Mutating a minibinder against the flagellar protein FliJ

The target, FliJ from Comamonadaceae: MKVRTCWSALEIKAEQLVAQLRAETGQSLKLLESLSSSKQRVDQMYHEYHSQATAMTSATGMSGVQNHRQFMLQLQSLRERVDNDIGKTRRYLSVLEQRTVEAETERLKMQSLMDNDKLAVQNYENRREQRNMDELGVMQFNRARAA

The starting binder, 90 residues long: PSEEEVERVLERVREELRDLPVRVRVRPAGPGSPFVFLRIELPDGSASNFGMRLRDVVEFIELMPFHLSDEEFEETLREDAEFARRFARR

Folding the sequences together gives this model.
Amino acid sequence: MKVRTCWSALEIKAEQLVAQLRAETGQSLKLLESLSSSKQRVDQMYHEYHSQATAMTSATGMSGVQNHRQFMLQLQSLRERVDNDIGKTRRYLSVLEQRTVEAETERLKMQSLMDNDKLAVQNYENRREQRNMDELGVMQFNRARAA
Amino acid sequence: PSEEEVERVLERVREELRDLPVRVRVRPAGPGSPFVFLRIELPDGSASNFGMRLRDVVEFIELMPFHLSDEEFEETLREDAEFARRFARR
């Protein structure tokens, strides 16, 4: 009787997947942090220029009005893209979290099956040792009677 | 803004955009104005013009490539230039 090697192989595979998923989660969290920083920078710039629109117009004339408008449109477009990327990254993190839970559950299941095999091997070894001791006792008893 | 300050910012913008086939110019918006005009020109002659304070130019340029591929950035500039031309005609 022996511990079945299939549980060990499957546990290692599950452990590798968990490690991969956690690494991807870490990378995605760093990306989310960078996106959040970019959003803060873009929002600050947008707010600042929006509040100064009248001053910009007065200082720069008609061509300045158009160039300011183009800048504000580009800032708004960038805000929308950053918000979209934040949303995508959060949804991906949610998927990674779900997959990590599933993979860790599978790893623990394989570990439990390995532990059950180890207990069964130990119980088999204990019963075999007791039977060997009983057989030795019977042989010694039979020798003594012959004597 | 001084000529020296403008040149320093322009050099930083050119470094930031070194991997793109663009030409970049920065010029003051007018006498006494705190604003500059940033012009980015593509090889096909398309160009975008943005009005902002000189101190914000580098940050603006850092934010755009950070979130866009080279192709997306070029296309954004073309779309902006096309929109600006149509708006100016009206």

The site lies along two helical stretches of FliJ and the loop between them. It offers hydrophobic side chains, including Met45, Tyr49, Met56, Phe71 and Leu78, among the polar Asn67, Gln70 and Gln74 and the charged Arg41, Glu48 and Arg81. The binder meets it mainly with two strands and two helices. All structures and effects on binding here come from computation, not from experiment. Each variant is made from the best design so far and compared with it.

What happens when binder Glu15 goes to Ala, Phe35 to Tyr and Met52 to Val? Glu15 has no lasting contact, Phe35 rests on target Met56, Ala59 and Thr60, and Met52 on target Tyr49 and Phe71. The combination is predicted to be neutral and is not kept. Val52 retains both partners. Tyr35 trades the target loop for a hydrogen bond to FliJ's Gln52, while binder Glu62 loses its salt bridge to target Arg41, so gains and losses may cancel.

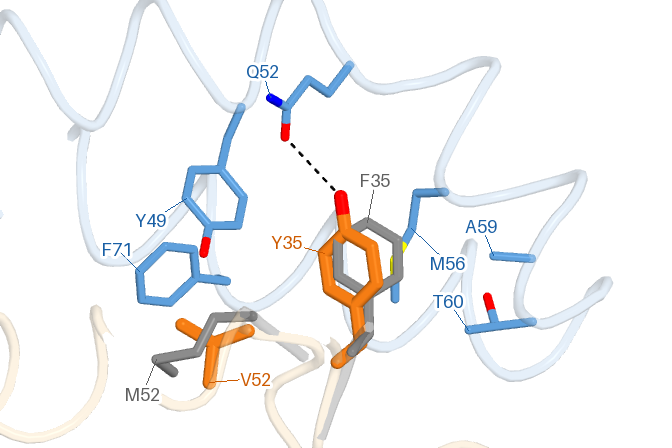
Phe35 to Tyr and Met52 to Val, with old side chains gray, new ones orange and target residues, including Tyr49, Gln52, Met56 and Phe71, blue. Each close-up shows one of several predicted models, with close polar atoms joined by dashes; the text follows the consensus of the predictions, so the two can differ.

How does the binder fare with Ala29 to Val, Arg53 to Phe and Ala88 to Trp? Ala29 touches target Thr60, Arg53 hydrogen-bonds to target Tyr49 and Gln52, and Ala88 grazes target Gln66. This variant is predicted to be deleterious. It cannot be placed reliably on FliJ, so there are no contacts to show which mutation is responsible.

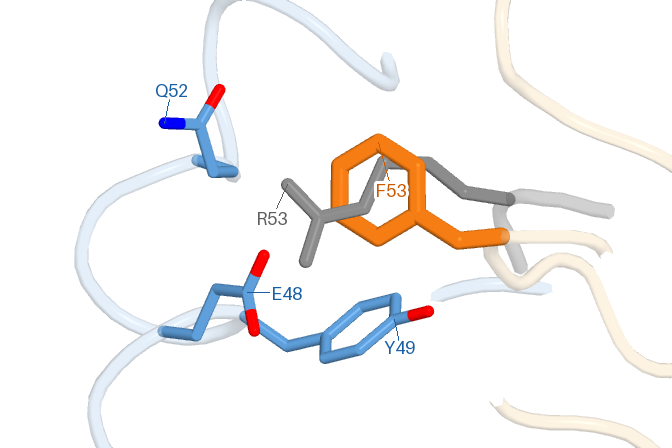
Arg53 to Phe beside target Glu48, Tyr49 and Gln52.

Does it matter if binder Asp80, which only brushes target Gln70, goes to Glu? The predicted effect is neutral, and the starting design stays. The mutation preserves the charge and adds just one methylene, but the variant's position on FliJ is too uncertain for a structural explanation.

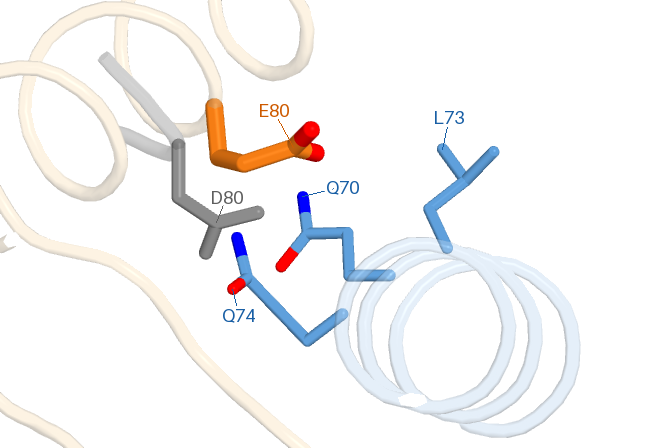
Asp80 to Glu beside target Gln70, Leu73 and Gln74.

What about Phe37 to Asp and Gly51 to Thr, on the binder's strands? Phe37 lies against target Gly64 and Asn67, and Gly51 bonds backbone to backbone with that asparagine. Together they are predicted to be neutral and are left behind. Asp37 hardly reaches Asn67, but Thr51 hydrogen-bonds to it and touches target Met56, perhaps making up for the missing ring.

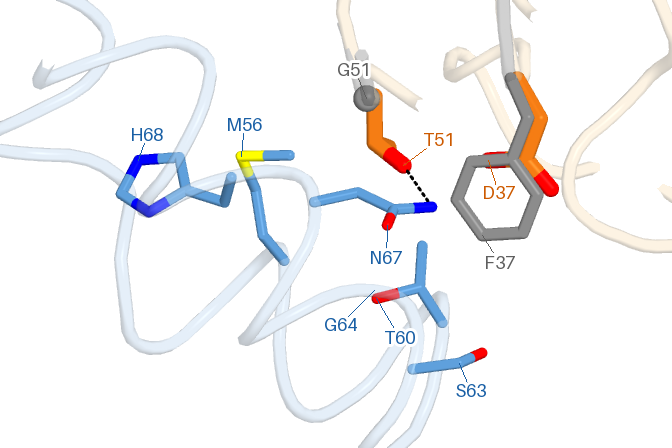
Gly51 to Thr and Phe37 to Asp, with target residues including Met56, Gly64 and Asn67.

What comes of the strand mutations Phe35 to Ile, Phe50 to Tyr and Met52 to Ile? Binder Phe35 covers target Met56, Ala59 and Thr60, Phe50 meets target Gln70, Phe71 and Gln74, and Met52 touches target Tyr49 and Phe71. The set is predicted to be strongly beneficial and becomes the best design so far. Tyr50 keeps the ring's contacts and adds a hydrogen bond to target Gln74. Ile35 now touches only target Met56, and Ile52 only target Phe71. Their branched, less flexible side chains may fit these hydrophobic spots more neatly, though this variant cannot divide the credit.

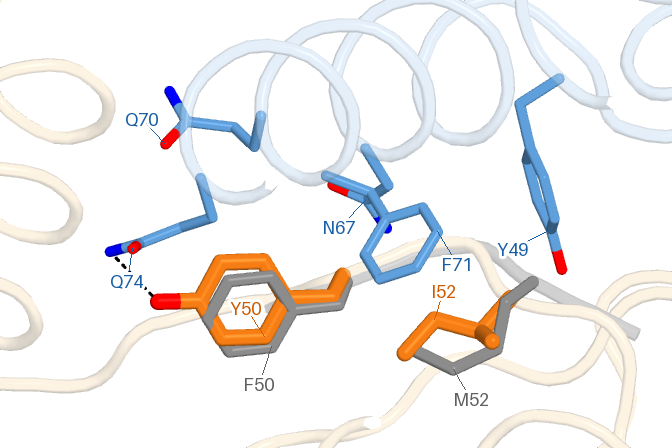
Phe50 to Tyr and Met52 to Ile among target Tyr49, Asn67, Gln70, Phe71 and Gln74.

What if Asp56, in the binder's second helix, goes to Leu? The aspartate sits against target Tyr49 and hydrogen-bonds to it. This single mutation is predicted to be strongly deleterious, and no dependable model of the complex emerges. A leucine side chain cannot accept a hydrogen bond, which suggests that the polar link to the tyrosine matters.

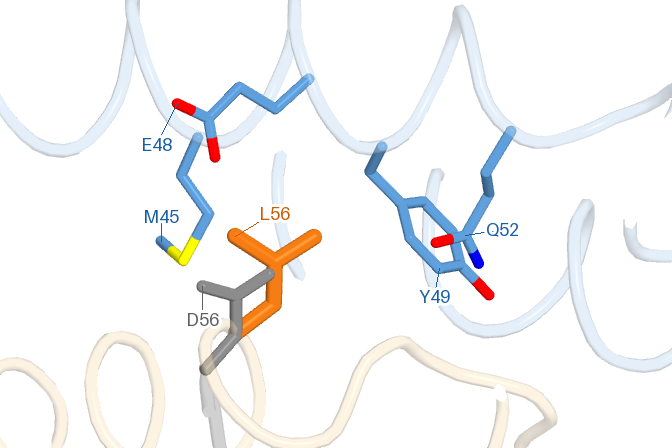
Asp56 to Leu beside target Met45, Glu48, Tyr49 and Gln52.

How do Ala29 to Phe, in a binder loop, and Thr76 to Asn, in its third helix, play out? Ala29 contacts target Thr60, and Thr76 hydrogen-bonds to target Gln74. The prediction is strongly deleterious. Phe29 still meets Thr60, but Asn76 loses the bond, and binder Phe37 leaves target Gly64. New hydrogen bonds from binder Asn49 and Arg53 apparently do not compensate. Either the added bulk or the lost bond could be responsible.

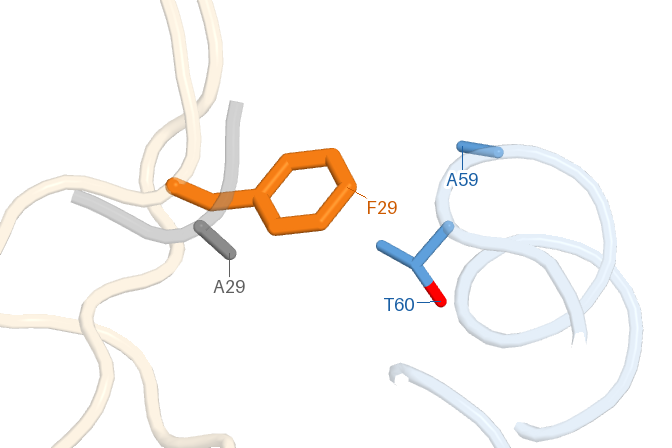
Ala29 to Phe beside target Ala59 and Thr60.

What follows from Glu59 to Ala, Phe60 to His and Glu62 to Phe, all in the binder's second helix? Glu59 forms a salt bridge with target Arg41 and touches target Met45, Phe60 leans on target Phe71 and Gln74, and Glu62 now has no regular partner. The trio is predicted to be strongly deleterious, with no trustworthy binding geometry. Placing the more polar histidine against FliJ's Phe71 is one plausible cause.

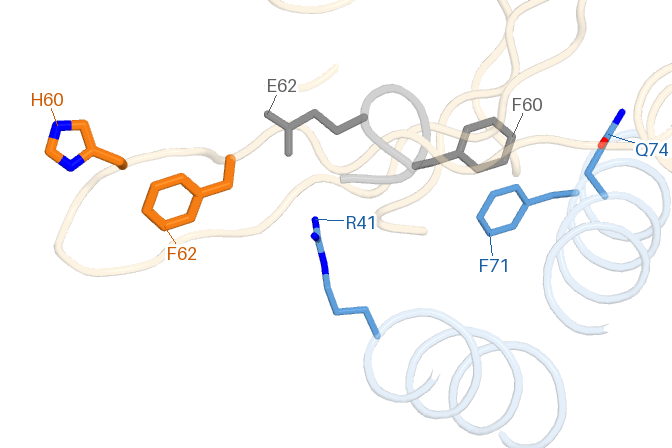
Phe60 to His and Glu62 to Phe, overlaid on the earlier design's pose, with target Arg41, Phe71 and Gln74.

Further along that helix, what do Phe66 to Ile and His67 to Met do? Binder Phe66 skims the target around Ser34, while His67 hydrogen-bonds to target Ser38 and Arg81 and touches target Leu78 and Val82. The pair is predicted to be neutral and is not adopted. Ile66 makes no lasting contact, and Met67 keeps only the hydrophobic ones. Shifts elsewhere, such as binder Phe60 reaching target Leu78, may offset the lost bonds.

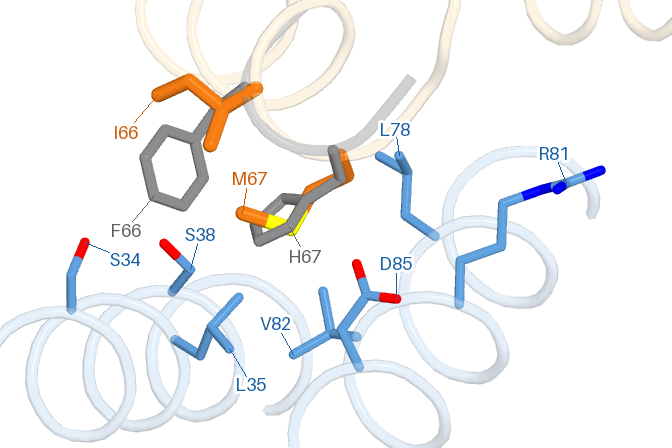
His67 to Met and Phe66 to Ile, with target residues including Ser34, Ser38, Leu78 and Val82.

What is the effect of binder Phe60 to Val, Leu63 to Ile and Glu72 to His? Phe60 contacts target Phe71 and Gln74, Leu63 lies against target Ser38, Arg41 and Leu78, and Glu72 pairs with target Arg81. The variant is predicted to be strongly deleterious, and its placement is unresolved. Removing an aromatic ring and a salt-bridging charge could both cost, as could the altered branching at position 63.

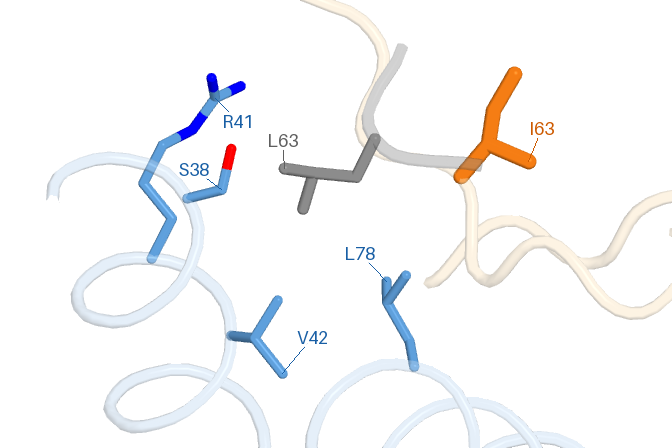
Leu63 to Ile, overlaid on the earlier design's pose, with target Ser38, Arg41, Val42 and Leu78.

How does the binder respond to Phe66 to Lys and Asp80 to Asn? Phe66 lightly touches target Leu31, Ser34, Leu35 and Ser38, while Asp80 now rests on target Gln70 and hydrogen-bonds to target Gln74. The pair is predicted to be beneficial, and both mutations are carried forward. Lys66 just reaches Ser38, Asn80 keeps the aspartate's contacts, and the backbone of binder Asn49 gains a bond to target Gln70. Lysine may suit an exposed edge, or an uncharged amide the glutamines, but neither is tested alone.

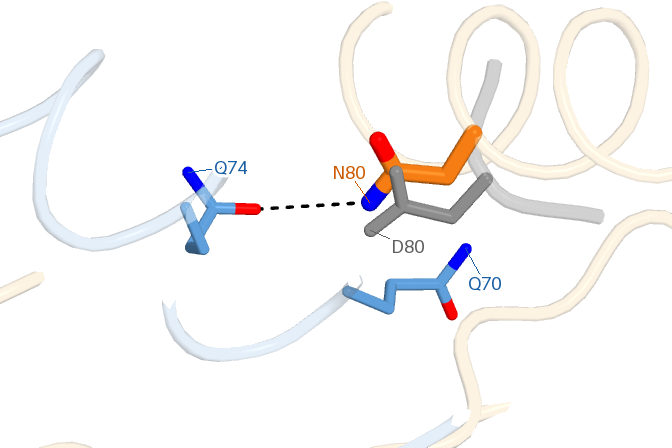
Asp80 to Asn beside target Gln70 and Gln74.

What happens with binder Arg53 to Tyr, Phe60 to Gln and Leu68 to Phe? Arg53 forms a salt bridge with target Glu48, lies along target Tyr49 and Met56, and bonds to that tyrosine through its backbone. Phe60 meets target Phe71 and Gln74, and Leu68 grazes target Arg81. The predicted effect is strongly deleterious, with no reliable structure to inspect. Every variant that replaces Phe60 fares this badly, which points to its ring, although other mutations always accompany the loss.

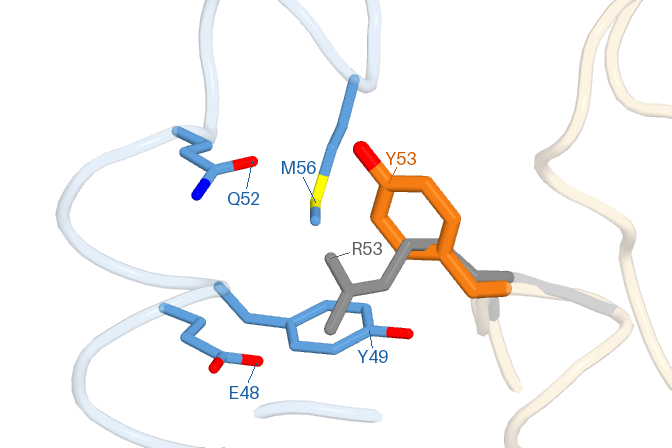
Arg53 to Tyr, overlaid on the earlier design's pose, with target Glu48, Tyr49, Gln52 and Met56.

What if Phe83, which touches target Leu73 from the binder's third helix, goes to Arg? This is predicted to be neutral, and phenylalanine stays. Arg83 scarcely reaches the leucine, while binder Leu63 gains contact with target Arg41. The original hydrophobic contact seems to contribute little.

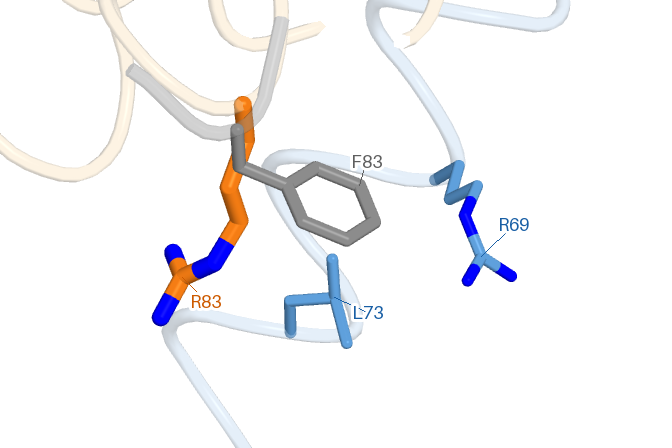
Phe83 to Arg beside target Arg69 and Leu73.

What does returning binder Tyr50 to Phe do? Its ring sits on target Gln70, Phe71 and Gln74, and it hydrogen-bonds to Gln74. The reversal is predicted to be neutral, so tyrosine remains. Phe50 keeps the packing, while binder Thr76 and Asn80 gain hydrogen bonds to target Gln74 and Gln70, respectively. The hydroxyl appears dispensable here, either because those bonds replace it or because the earlier gain owes more to the isoleucines.

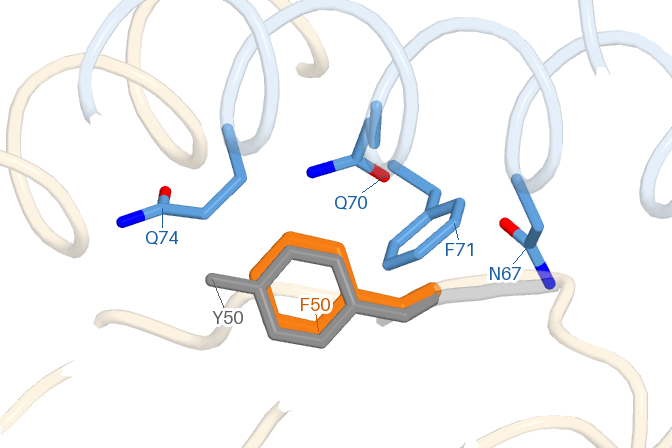
Tyr50 to Phe among target Asn67, Gln70, Phe71 and Gln74.

How about binder Arg53 to Lys, Glu59 to Lys and Phe87 to Tyr? Arg53 and Glu59 form salt bridges with target Glu48 and Arg41, respectively, and Phe87 touches target Gln66. The set is predicted to be neutral and is not retained. Lys53 preserves the arginine's contacts and adds a bond to target Gln52, Lys59 disengages, and Tyr87 moves to target Arg69. The bridge to Arg41 therefore looks nonessential.

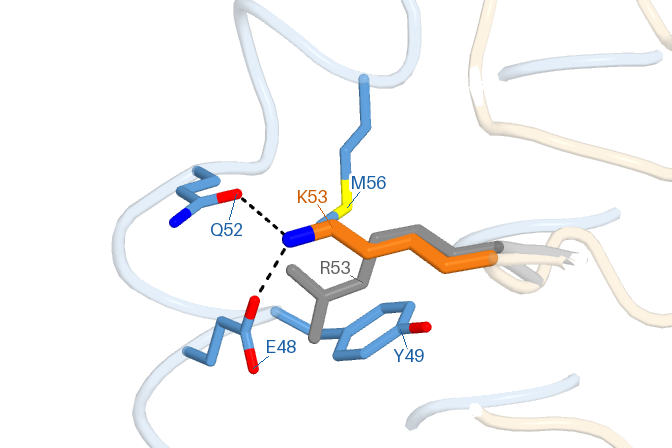
Arg53 to Lys beside target Glu48, Tyr49, Gln52 and Met56.

What results from binder Asn49 to Val and Phe87 to Ala? Asn49 bonds through its backbone to target Gln70, and Phe87 contacts target Gln66. The prediction is neutral, and neither is kept. Val49 settles against target Asn67, Ala87 loses contact, and binder Phe83 leaves target Leu73. A new bond from binder Asn80 to target Gln70 may compensate, or the end of the third helix may matter little.

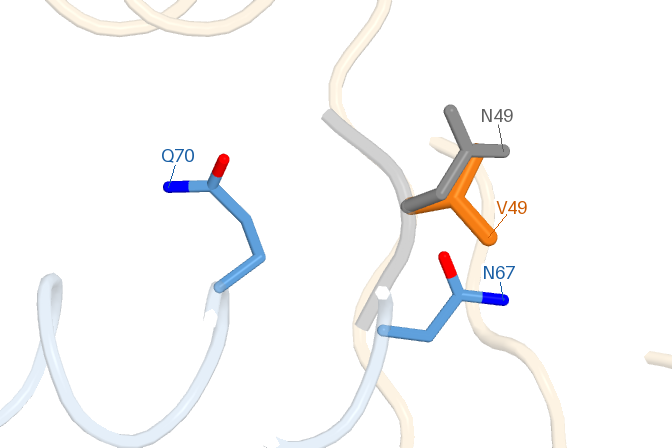
Asn49 to Val beside target Asn67 and Gln70.

What if binder Arg53, paired with target Glu48 and lying along target Tyr49 and Met56, goes to Met? The mutation is predicted to be neutral, leaving arginine in place. Met53 touches all three partners and keeps the backbone bond to Tyr49 without the salt bridge. A long, flexible side chain may count for more here than charge.

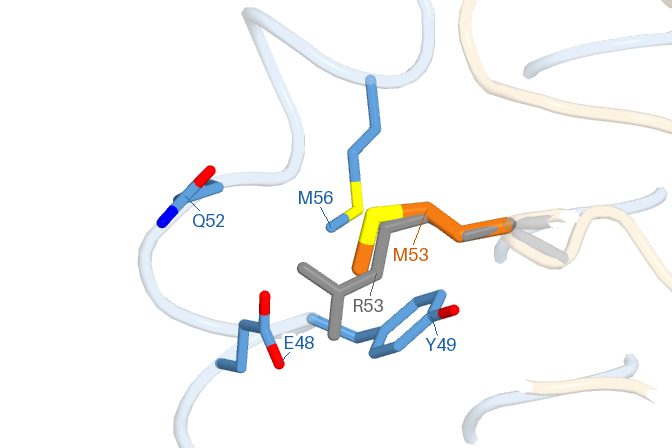
Arg53 to Met beside target Glu48, Tyr49, Gln52 and Met56.

Does anything change when Pro65, a residue of the binder's second helix with no regular target contact, goes to Val? The mutation is predicted to be beneficial and is kept. Val65 also stays clear of FliJ, but along its helix Asp56 gains contact with target Met45, Leu63 meets target Val42, and Lys66 bonds to the backbone of target Ser34. Proline lacks the backbone NH used in helical hydrogen bonding, so replacing it may let the helix settle better against FliJ.

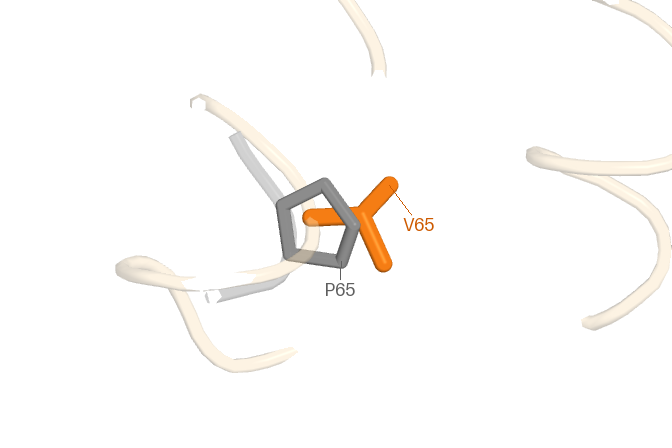
Pro65 to Val, with no target residue near enough to be drawn.

The best design overall carries Phe35 to Ile, Phe50 to Tyr, Met52 to Ile, Pro65 to Val, Phe66 to Lys and Asp80 to Asn. Together they are predicted to be strongly beneficial relative to the start, and the interface is modelled with confidence.

Its sequence: PSEEEVERVLERVREELRDLPVRVRVRPAGPGSPIVFLRIELPDGSASNYGIRLRDVVEFIELMVKHLSDEEFEETLRENAEFARRFARR

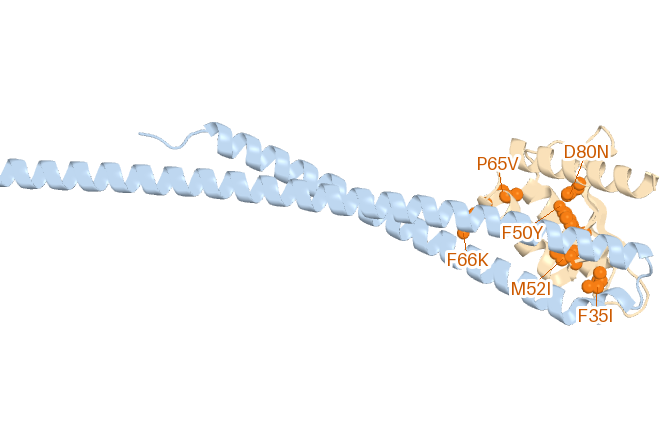
The whole final complex, with the target pale blue, the binder pale orange and side chains that differ from the start as orange spheres.

The predictions favor a hydrophobic center around FliJ's Phe71, built from an aromatic ring at binder position 50, Ile52 and Phe60, with Ile35 covering target Met56. Around it they favor polar partners: binder Asp56 for target Tyr49, and binder Asn80 for target Gln74. Binder position 53 accepts the long, flexible Arg, Lys or Met. In the binder's second helix, Val is preferred to Pro at 65, Leu63 supplies packing, and Lys66, favored together with Asn80, reaches the target's serines. Binder Glu72 pairs with target Arg81, while binder positions 59, 83 and 87 appear tolerant.

The clearest thing to avoid is leucine in place of binder Asp56, followed by losing the Phe60 ring. Aromatic residues at binder position 53 and larger residues at 29 also deserve caution, though they appear only alongside other mutations.